Designing a miniprotein binder for a cytochrome b5 heme-binding domain protein

The target is a cytochrome b5 heme-binding domain-containing protein from Neoheterodontei.

Target sequence: MSAAMSSLTFLMFTCFGFSCVLCGKYVPVKVKIETHEGGVPPKIFTGEELSKYDASNPEEPIYLAIKGVVFDVTSGRQFYSKGSDYNVLVGKDASRAHALWSLEEKDLTHDLSGLSDKQLQGLDDVYTQTYLPKYTVVGYMDYLIKQQEDDIQKRFTNEEL

Starting binder sequence: QEEFIKEFAELLEEALEALAKAKNEEEMEEVVEKFAEEAESIFNSAKDNSDDAADYYLFALFVINEIARKFLKKLEQ

Predicted structure:
Amino acid sequence: MSAAMSSLTFLMFTCFGFSCVLCGKYVPVKVKIETHEGGVPPKIFTGEELSKYDASNPEEPIYLAIKGVVFDVTSGRQFYSKGSDYNVLVGKDASRAHALWSLEEKDLTHDLSGLSDKQLQGLDDVYTQTYLPKYTVVGYMDYLIKQQEDDIQKRFTNEEL
Amino acid sequence: QEEFIKEFAELLEEALEALAKAKNEEEMEEVVEKFAEEAESIFNSAKDNSDDAADYYLFALFVINEIARKFLKKLEQ
Repeated sequence: MSAAMSSLTFLMFTCFGFSCVLCGKYVPVKVKIETHEGGVPPKIFTGEELSKYDASNPEEPIYLAIKGVVFDVTSGRQFYSKGSDYNVLVGKDASRAHALWSLEEKDLTHDLSGLSDKQLQGLDDVYTQTYLPKYTVVGYMDYLIKQQEDDIQKRFTNEEL
Repeated sequence: QEEFIKEFAELLEEALEALAKAKNEEEMEEVVEKFAEEAESIFNSAKDNSDDAADYYLFALFVINEIARKFLKKLEQ
């Protein structure tokens, strides 16, 4: 059973002729930017601002971003403090790191270019199954706001036709 | 020590043994995929009883993937 499932998955992923077109398409989980209770606008972070919450100061909260969403991961301090293996993930967007399961410096970024659909699905699963249920959202990265503004603009342009 | 931590540790030991026996990249990917499925099962069983389950789950996945990359690198030399 497992060997047959692996072979079938491999054949569909590698695509031969028309099978790739018929396999369906990965649909990314879209981040919905939420207001705080009472309609308060969300906090917007620059990369420089986020970098200050890297566990260097034990009296400050610890933040990291996934998919451009800034999470308060302070309750995970035993994993994120200075000297801990996970510390390299904090104070930055760790989306690529989670898609690749890599702690290398080149992968400590929000850039998802060149990643496979399977890797992008894995990141979406981490976002929805581990980060959203456990950690408080404290804000959003500036480039996520920019991206969503650009998407809205493209939609209005298309609808006017 | 909480029971799910022991479960992750035992799962990791089994995966390391399997990675050491893997003959090519495809076999290593199968080991990592099986590990990920079983690790998710442990996480889902533990998450309602411990806030730390999610972090140990993520840590386990970072560890196995790093080790698999090291084994693959040695194999390709």

All structures and binding effects described here are computed, not measured.

Problem. The starting binder is the baseline until a design improves on it. What does mutating it with Asp55→Thr/Tyr56→Met/Leu58→Phe/Phe62→Val do?

Solution. This is expected to hurt binding badly, and no reliable complex emerges. In the baseline, Asp55 forms a salt bridge with target Lys134, Tyr56 touches target Phe79, and Leu58 meets target Trp101, Val126 and Tyr131. Phe62 nestles among target Tyr86, Leu89, Ala97, His98, Trp101, Ser102 and Leu103. Valine probably underfills that pocket, though any of the mutations could contribute.

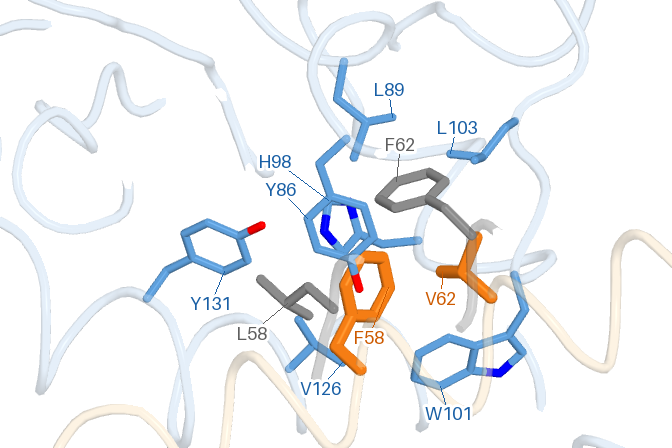
Phe62→Val and Leu58→Phe near target Tyr86, Trp101 and Tyr131, with old side chains gray, new ones orange and target residues blue. The close-ups each come from a single predicted structure, whose polar contacts are dashed; the text follows the consensus of the predictions, so the two can differ.

Problem. How does Glu30→Met/Leu58→Lys/Phe59→Leu/Arg69→Lys fare?

Solution. Predicted binding suffers greatly, and the binder's placement becomes uncertain. Glu30 had no stable contact, but Phe59 lay against target Asp85 and Tyr86, and Arg69 hydrogen-bonded to the backbone of target Leu100 and Trp101. Lys58 would bring a charge into Leu58's hydrophobic surroundings, a plausible cost.

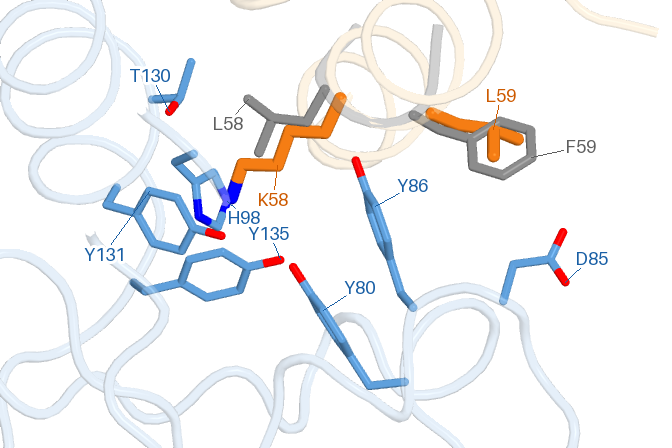
Phe59→Leu and Leu58→Lys, overlaid on the baseline pose, near target Tyr86 and Tyr131.

Problem. What follows from Ala54→Phe/Leu61→Gln, both in the binder's third helix?

Solution. The pair is expected to hurt severely. Ala54 only grazed target Thr130 and Lys134. Phe54 rests on Thr130, while the binder's Tyr57 loses its contact there. Gln61 touches target Trp101 as leucine did. The added ring may be crowding the interface.

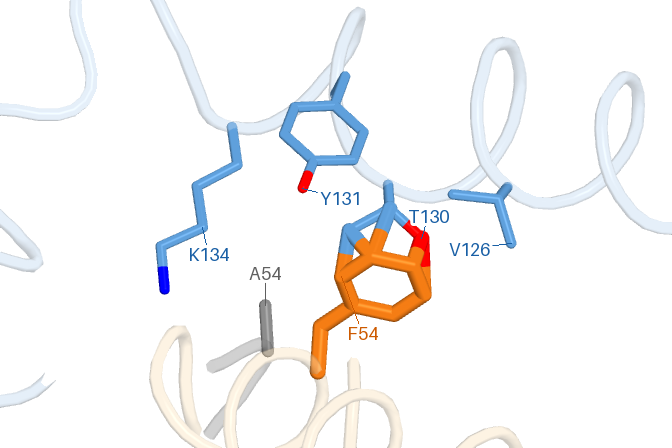
Ala54→Phe beside target Thr130 and Lys134.

Problem. What about Glu30→Asp/Glu33→Asp/Ala54→Glu/Tyr57→Phe?

Solution. A large loss of binding is predicted, with no dependable pose. Glu33 had paired with target Lys118, and Tyr57 had leaned on target Thr130. Three mutations are conservative, so suspicion falls on the larger, charged residue at 54, without proof.

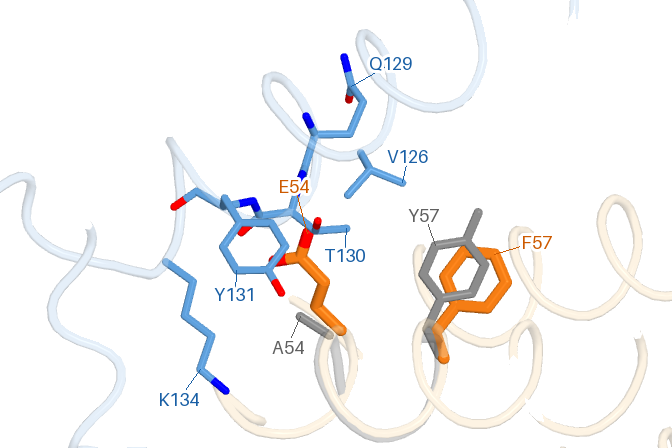
Ala54→Glu and Tyr57→Phe, overlaid on the baseline pose, near target Thr130 and Lys134.

Problem. How does the binder respond to Asp51→Glu/Asp52→Asn/Leu61→Phe/Arg69→Val?

Solution. These mutations are expected to hurt greatly, leaving the complex poorly defined. Asp51 had a backbone hydrogen bond with target Lys134, Asp52 bonded to target Gln78, and Leu61 touched target Trp101. Valine's side chain cannot replace Arg69's hydrogen bonds, which may explain part of the loss.

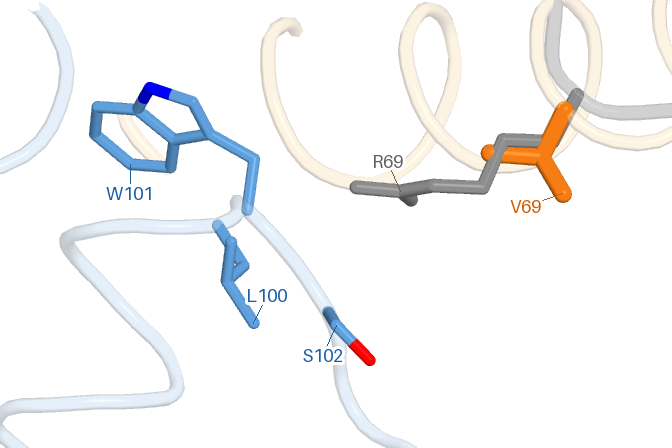
Arg69→Val, overlaid on the baseline pose, near target Leu100, Trp101 and Ser102.

Problem. What is the effect of Phe43→Tyr/Phe62→Leu?

Solution. Modelled binding falls sharply, and no convincing pose remains. Phe43, in the second helix, rested on target Thr130 and here gains a hydroxyl. Leu62 stays hydrophobic but lacks the broad ring that fitted between target Tyr86 and Trp101, arguably the greater disturbance.

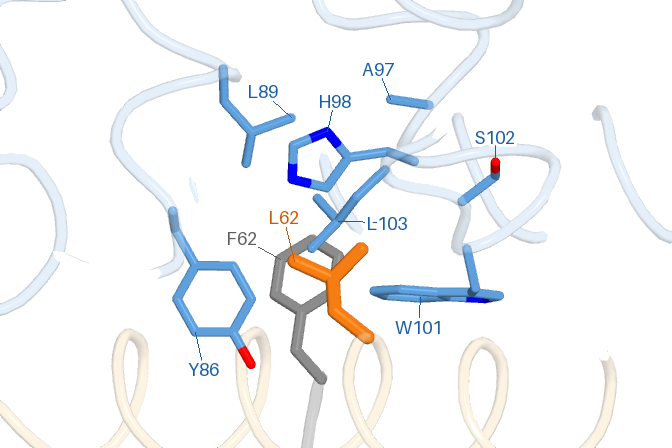
Phe62→Leu among target Tyr86, Leu89, His98, Trp101 and Leu103.

Problem. What happens with Asp55→Glu/Tyr57→Leu/Leu61→Val/Phe62→Leu?

Solution. The set is expected to hurt badly, with no trustworthy placement. Glu55 keeps the charge but lengthens a side chain that bonded to target Lys134 and Tyr135. The other mutations shrink residues that met target Thr130 or Trp101, so poorer packing is a reasonable guess.

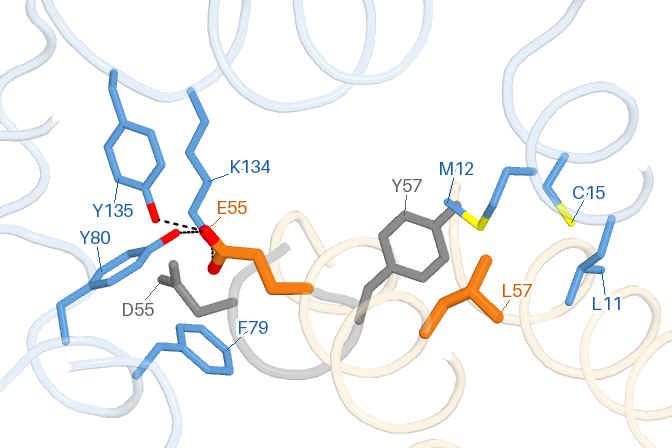
Asp55→Glu and Tyr57→Leu with target Phe79, Lys134 and Tyr135.

Problem. Where does Phe43→Met/Asp51→Glu/Asn65→Tyr/Arg69→Ile lead?

Solution. It leads to much weaker predicted binding. Glu51 keeps the backbone bond to target Lys134, and Tyr65 touches target Trp101 as asparagine did. However, Met43 only brushes target Thr130, the binder's Tyr57 leaves it, and Ile69 retains none of arginine's contacts. These losses may add up.

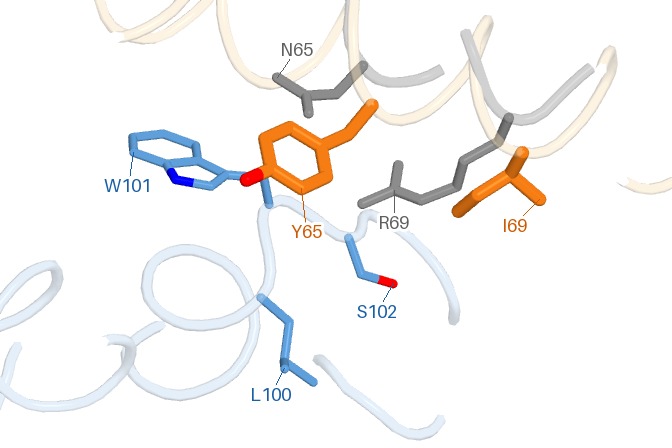
Arg69→Ile and Asn65→Tyr near target Leu100, Trp101 and Ser102.

Problem. What does Asp51→Leu/Asp55→Tyr/Phe59→Trp/Leu61→Met do?

Solution. It is expected to hurt heavily, and the binder has no settled position. Two negative charges disappear near target Lys134, including its salt-bridge partner Asp55, while Trp59 adds bulk where phenylalanine met target Tyr86. Both lost charge and crowding could matter.

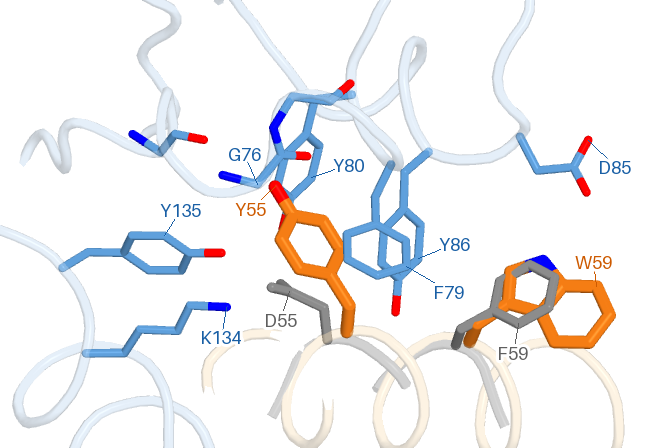
Asp55→Tyr and Phe59→Trp, overlaid on the baseline pose, near target Phe79, Tyr86 and Lys134.

Problem. How does Glu40→Lys/Asn65→His compare with the baseline?

Solution. The pair is expected to help, and this design becomes the baseline. Glu40, in the second helix, had no lasting contact, whereas Lys40 hydrogen-bonds to target Gln129. His65 keeps asparagine's contact with target Trp101, and its ring may suit the indole better. The two contributions cannot be separated.

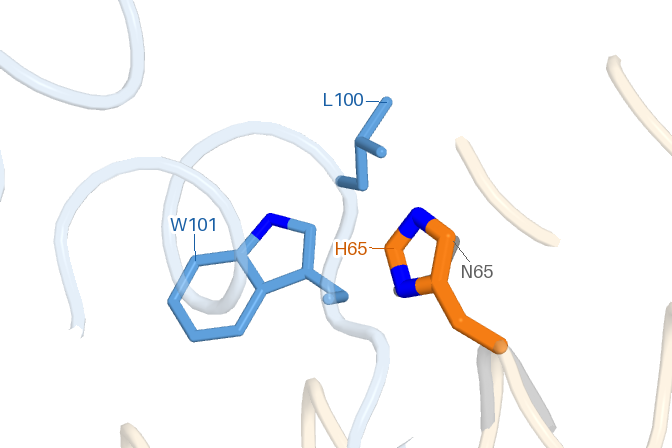
Asn65→His beside target Leu100 and Trp101.

Problem. With Lys40 and His65 in place, what does Glu33→Gln/Arg69→Ile do?

Solution. This design is expected to hurt binding. Neutral Gln33 reduces the salt bridge with target Lys118 to a hydrogen bond. Ile69 gives up arginine's bonds to the target backbone and its contact with target Ser102. Either loss could be responsible.

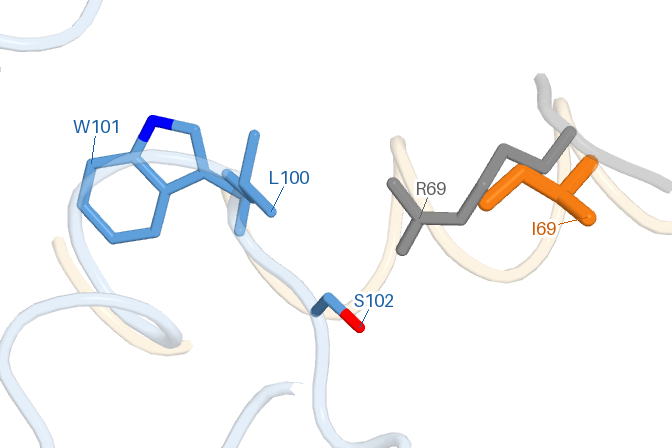
Arg69→Ile near target Leu100, Trp101 and Ser102.

Problem. What comes of Phe4→Tyr/Leu58→Val?

Solution. Predicted binding is essentially unchanged, so the baseline stays. Position 4 makes no stable target contact either way. Val58 keeps target Trp101 but trades Val126 and Tyr131 for Thr130. The binder's Lys40 loses its bond to target Gln129, while its Phe43 gains a contact there and its Asp52 pairs with target Lys134. These shifts may cancel out.

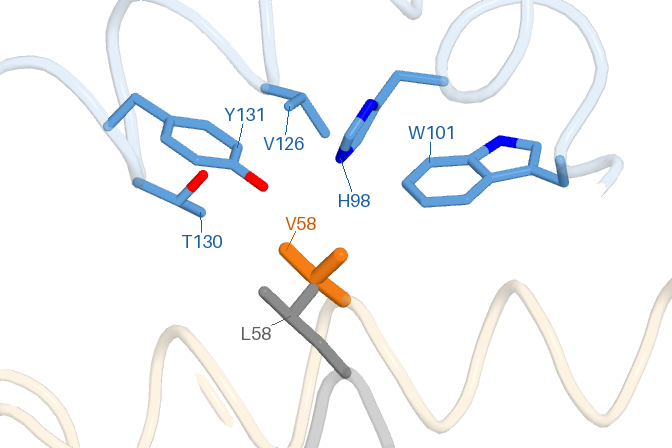
Leu58→Val among target Trp101, Val126, Thr130 and Tyr131.

Problem. How does Lys40→Arg/Asp55→Asn/Tyr56→Phe/Arg69→Gln perform?

Solution. It is expected to hurt substantially. Phe56 still touches target Phe79, but Arg40 and Gln69 hold none of their predecessors' contacts. Asn55 hydrogen-bonds to target Ser75 and Tyr135 yet loses the salt bridge with Lys134. The new contacts apparently cannot make up for the lost ones.

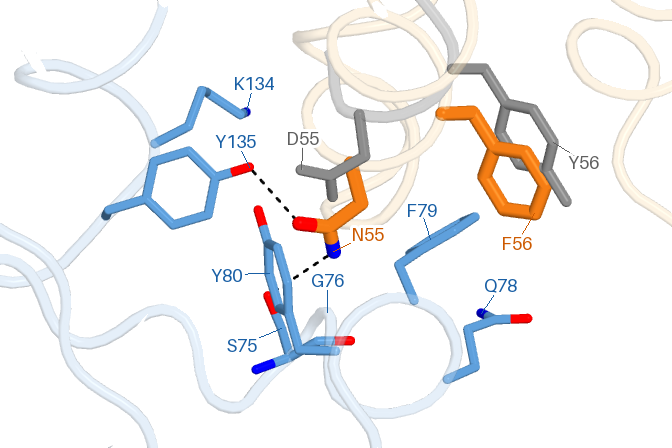
Asp55→Asn and Tyr56→Phe near target Ser75, Phe79, Lys134 and Tyr135.

Problem. What is the result of Gln1→Met/Glu33→Asp/Leu61→Gln/Ile67→Phe?

Solution. Little difference in binding is expected, and the baseline is kept. Positions 1 and 67 have no lasting target contacts, Asp33 preserves the salt bridge with target Lys118, and Gln61 still meets target Trp101. Tolerance of Gln61 here suggests that Phe54 caused the trouble when the two were paired.

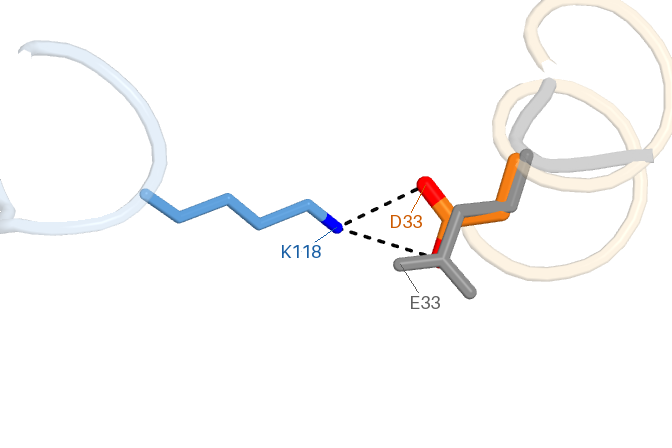
Glu33→Asp with target Lys118.

Problem. What happens under Lys40→Ile/Phe62→Leu?

Solution. Predicted binding drops steeply, with no credible pose. Isoleucine's side chain cannot reproduce Lys40's hydrogen bond to target Gln129. Leu62 has now accompanied a large loss with several different partners, which implicates the missing ring, although it is never tested alone.

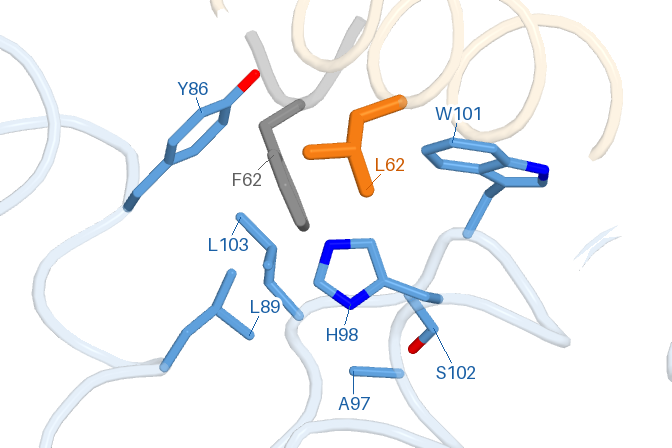
Phe62→Leu among target Tyr86, Ala97, Trp101 and Leu103.

Problem. What does Glu30→Ala/Asn49→Glu/Ser50→Asp/Phe59→Met bring?

Solution. These mutations are expected to help, and all four enter the baseline. Flexible Met59 keeps phenylalanine's packing and backbone bond with target Tyr86 and also reaches target Phe79. Positions 30, 49 and 50 make no stable target contact, but the binder's Asp52 gains a salt bridge with target Lys134, and its Asp55 a hydrogen bond to target Tyr80. Better seating of the third helix could explain the gain, though no mutation is isolated.

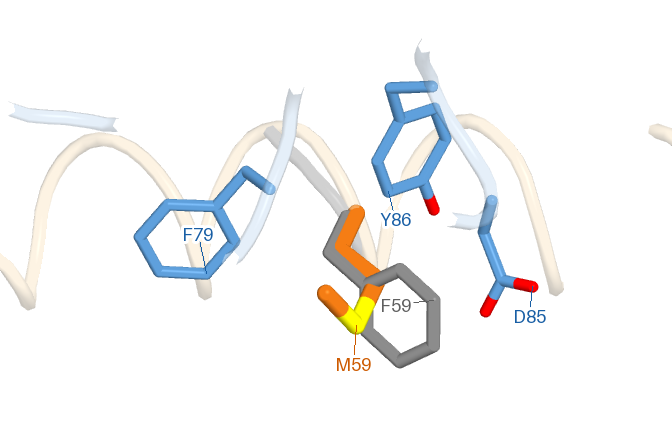
Phe59→Met near target Phe79, Asp85 and Tyr86.

Problem. On this baseline, how does Glu33→Asp/Asp51→Ser fare?

Solution. Binding is expected to stay about level, so neither mutation is kept. Asp33 again pairs with target Lys118. Ser51 exchanges a salt bridge with target Lys134 for a backbone hydrogen bond, and the binder's Asp55 loses its bond to target Tyr80. Neighboring Asp52 and Asp55 may supply enough negative charge.

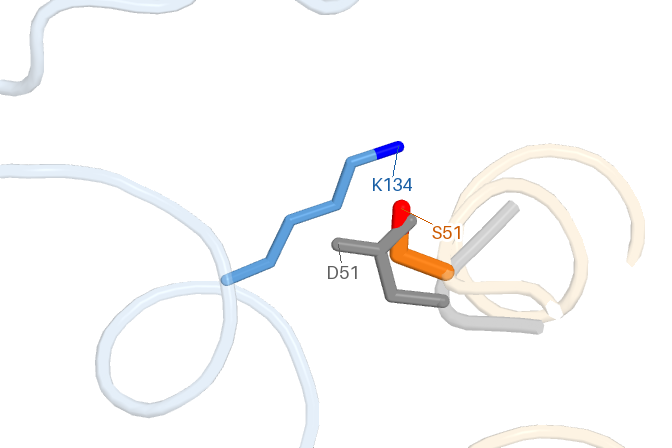
Asp51→Ser beside target Lys134.

The best design overall carries Glu30→Ala/Glu40→Lys/Asn49→Glu/Ser50→Asp/Phe59→Met/Asn65→His. It is predicted to bind better than the starting binder, with a confidently modelled interface.

Final binder sequence: QEEFIKEFAELLEEALEALAKAKNEEEMEAVVEKFAEEAKSIFNSAKDEDDDAADYYLMALFVIHEIARKFLKKLEQ

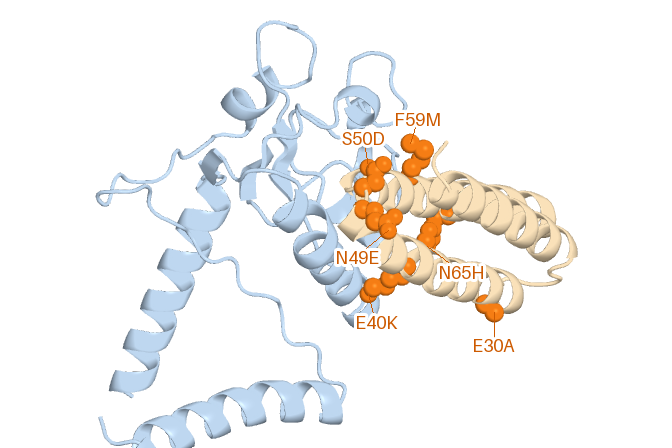
The final complex, with the target pale blue, the binder pale orange and side chains that differ from the start shown as orange spheres.

For this target, the predictions favor a third helix with Phe62 in the pocket lined by target Tyr86 and Trp101. Around it they favor leucine or valine at 58, methionine at 59 against target Phe79 and Tyr86, histidine at 65 against target Trp101, and a small alanine at 54. Position 61 accepts leucine or glutamine, and the binder's Phe43 and Tyr57 cover target Thr130.

The preferred polar contacts are Asp55 and its acidic neighbors at target Lys134, either acid at 33 for target Lys118, Lys40 at target Asp125 and Gln129, and Arg69 at the backbone of target Trp101. The predictions argue against shrinking Phe62, enlarging Ala54, putting a charge at 58, or replacing Asp55 or Arg69, though each of these warnings rests on mutations made in combination.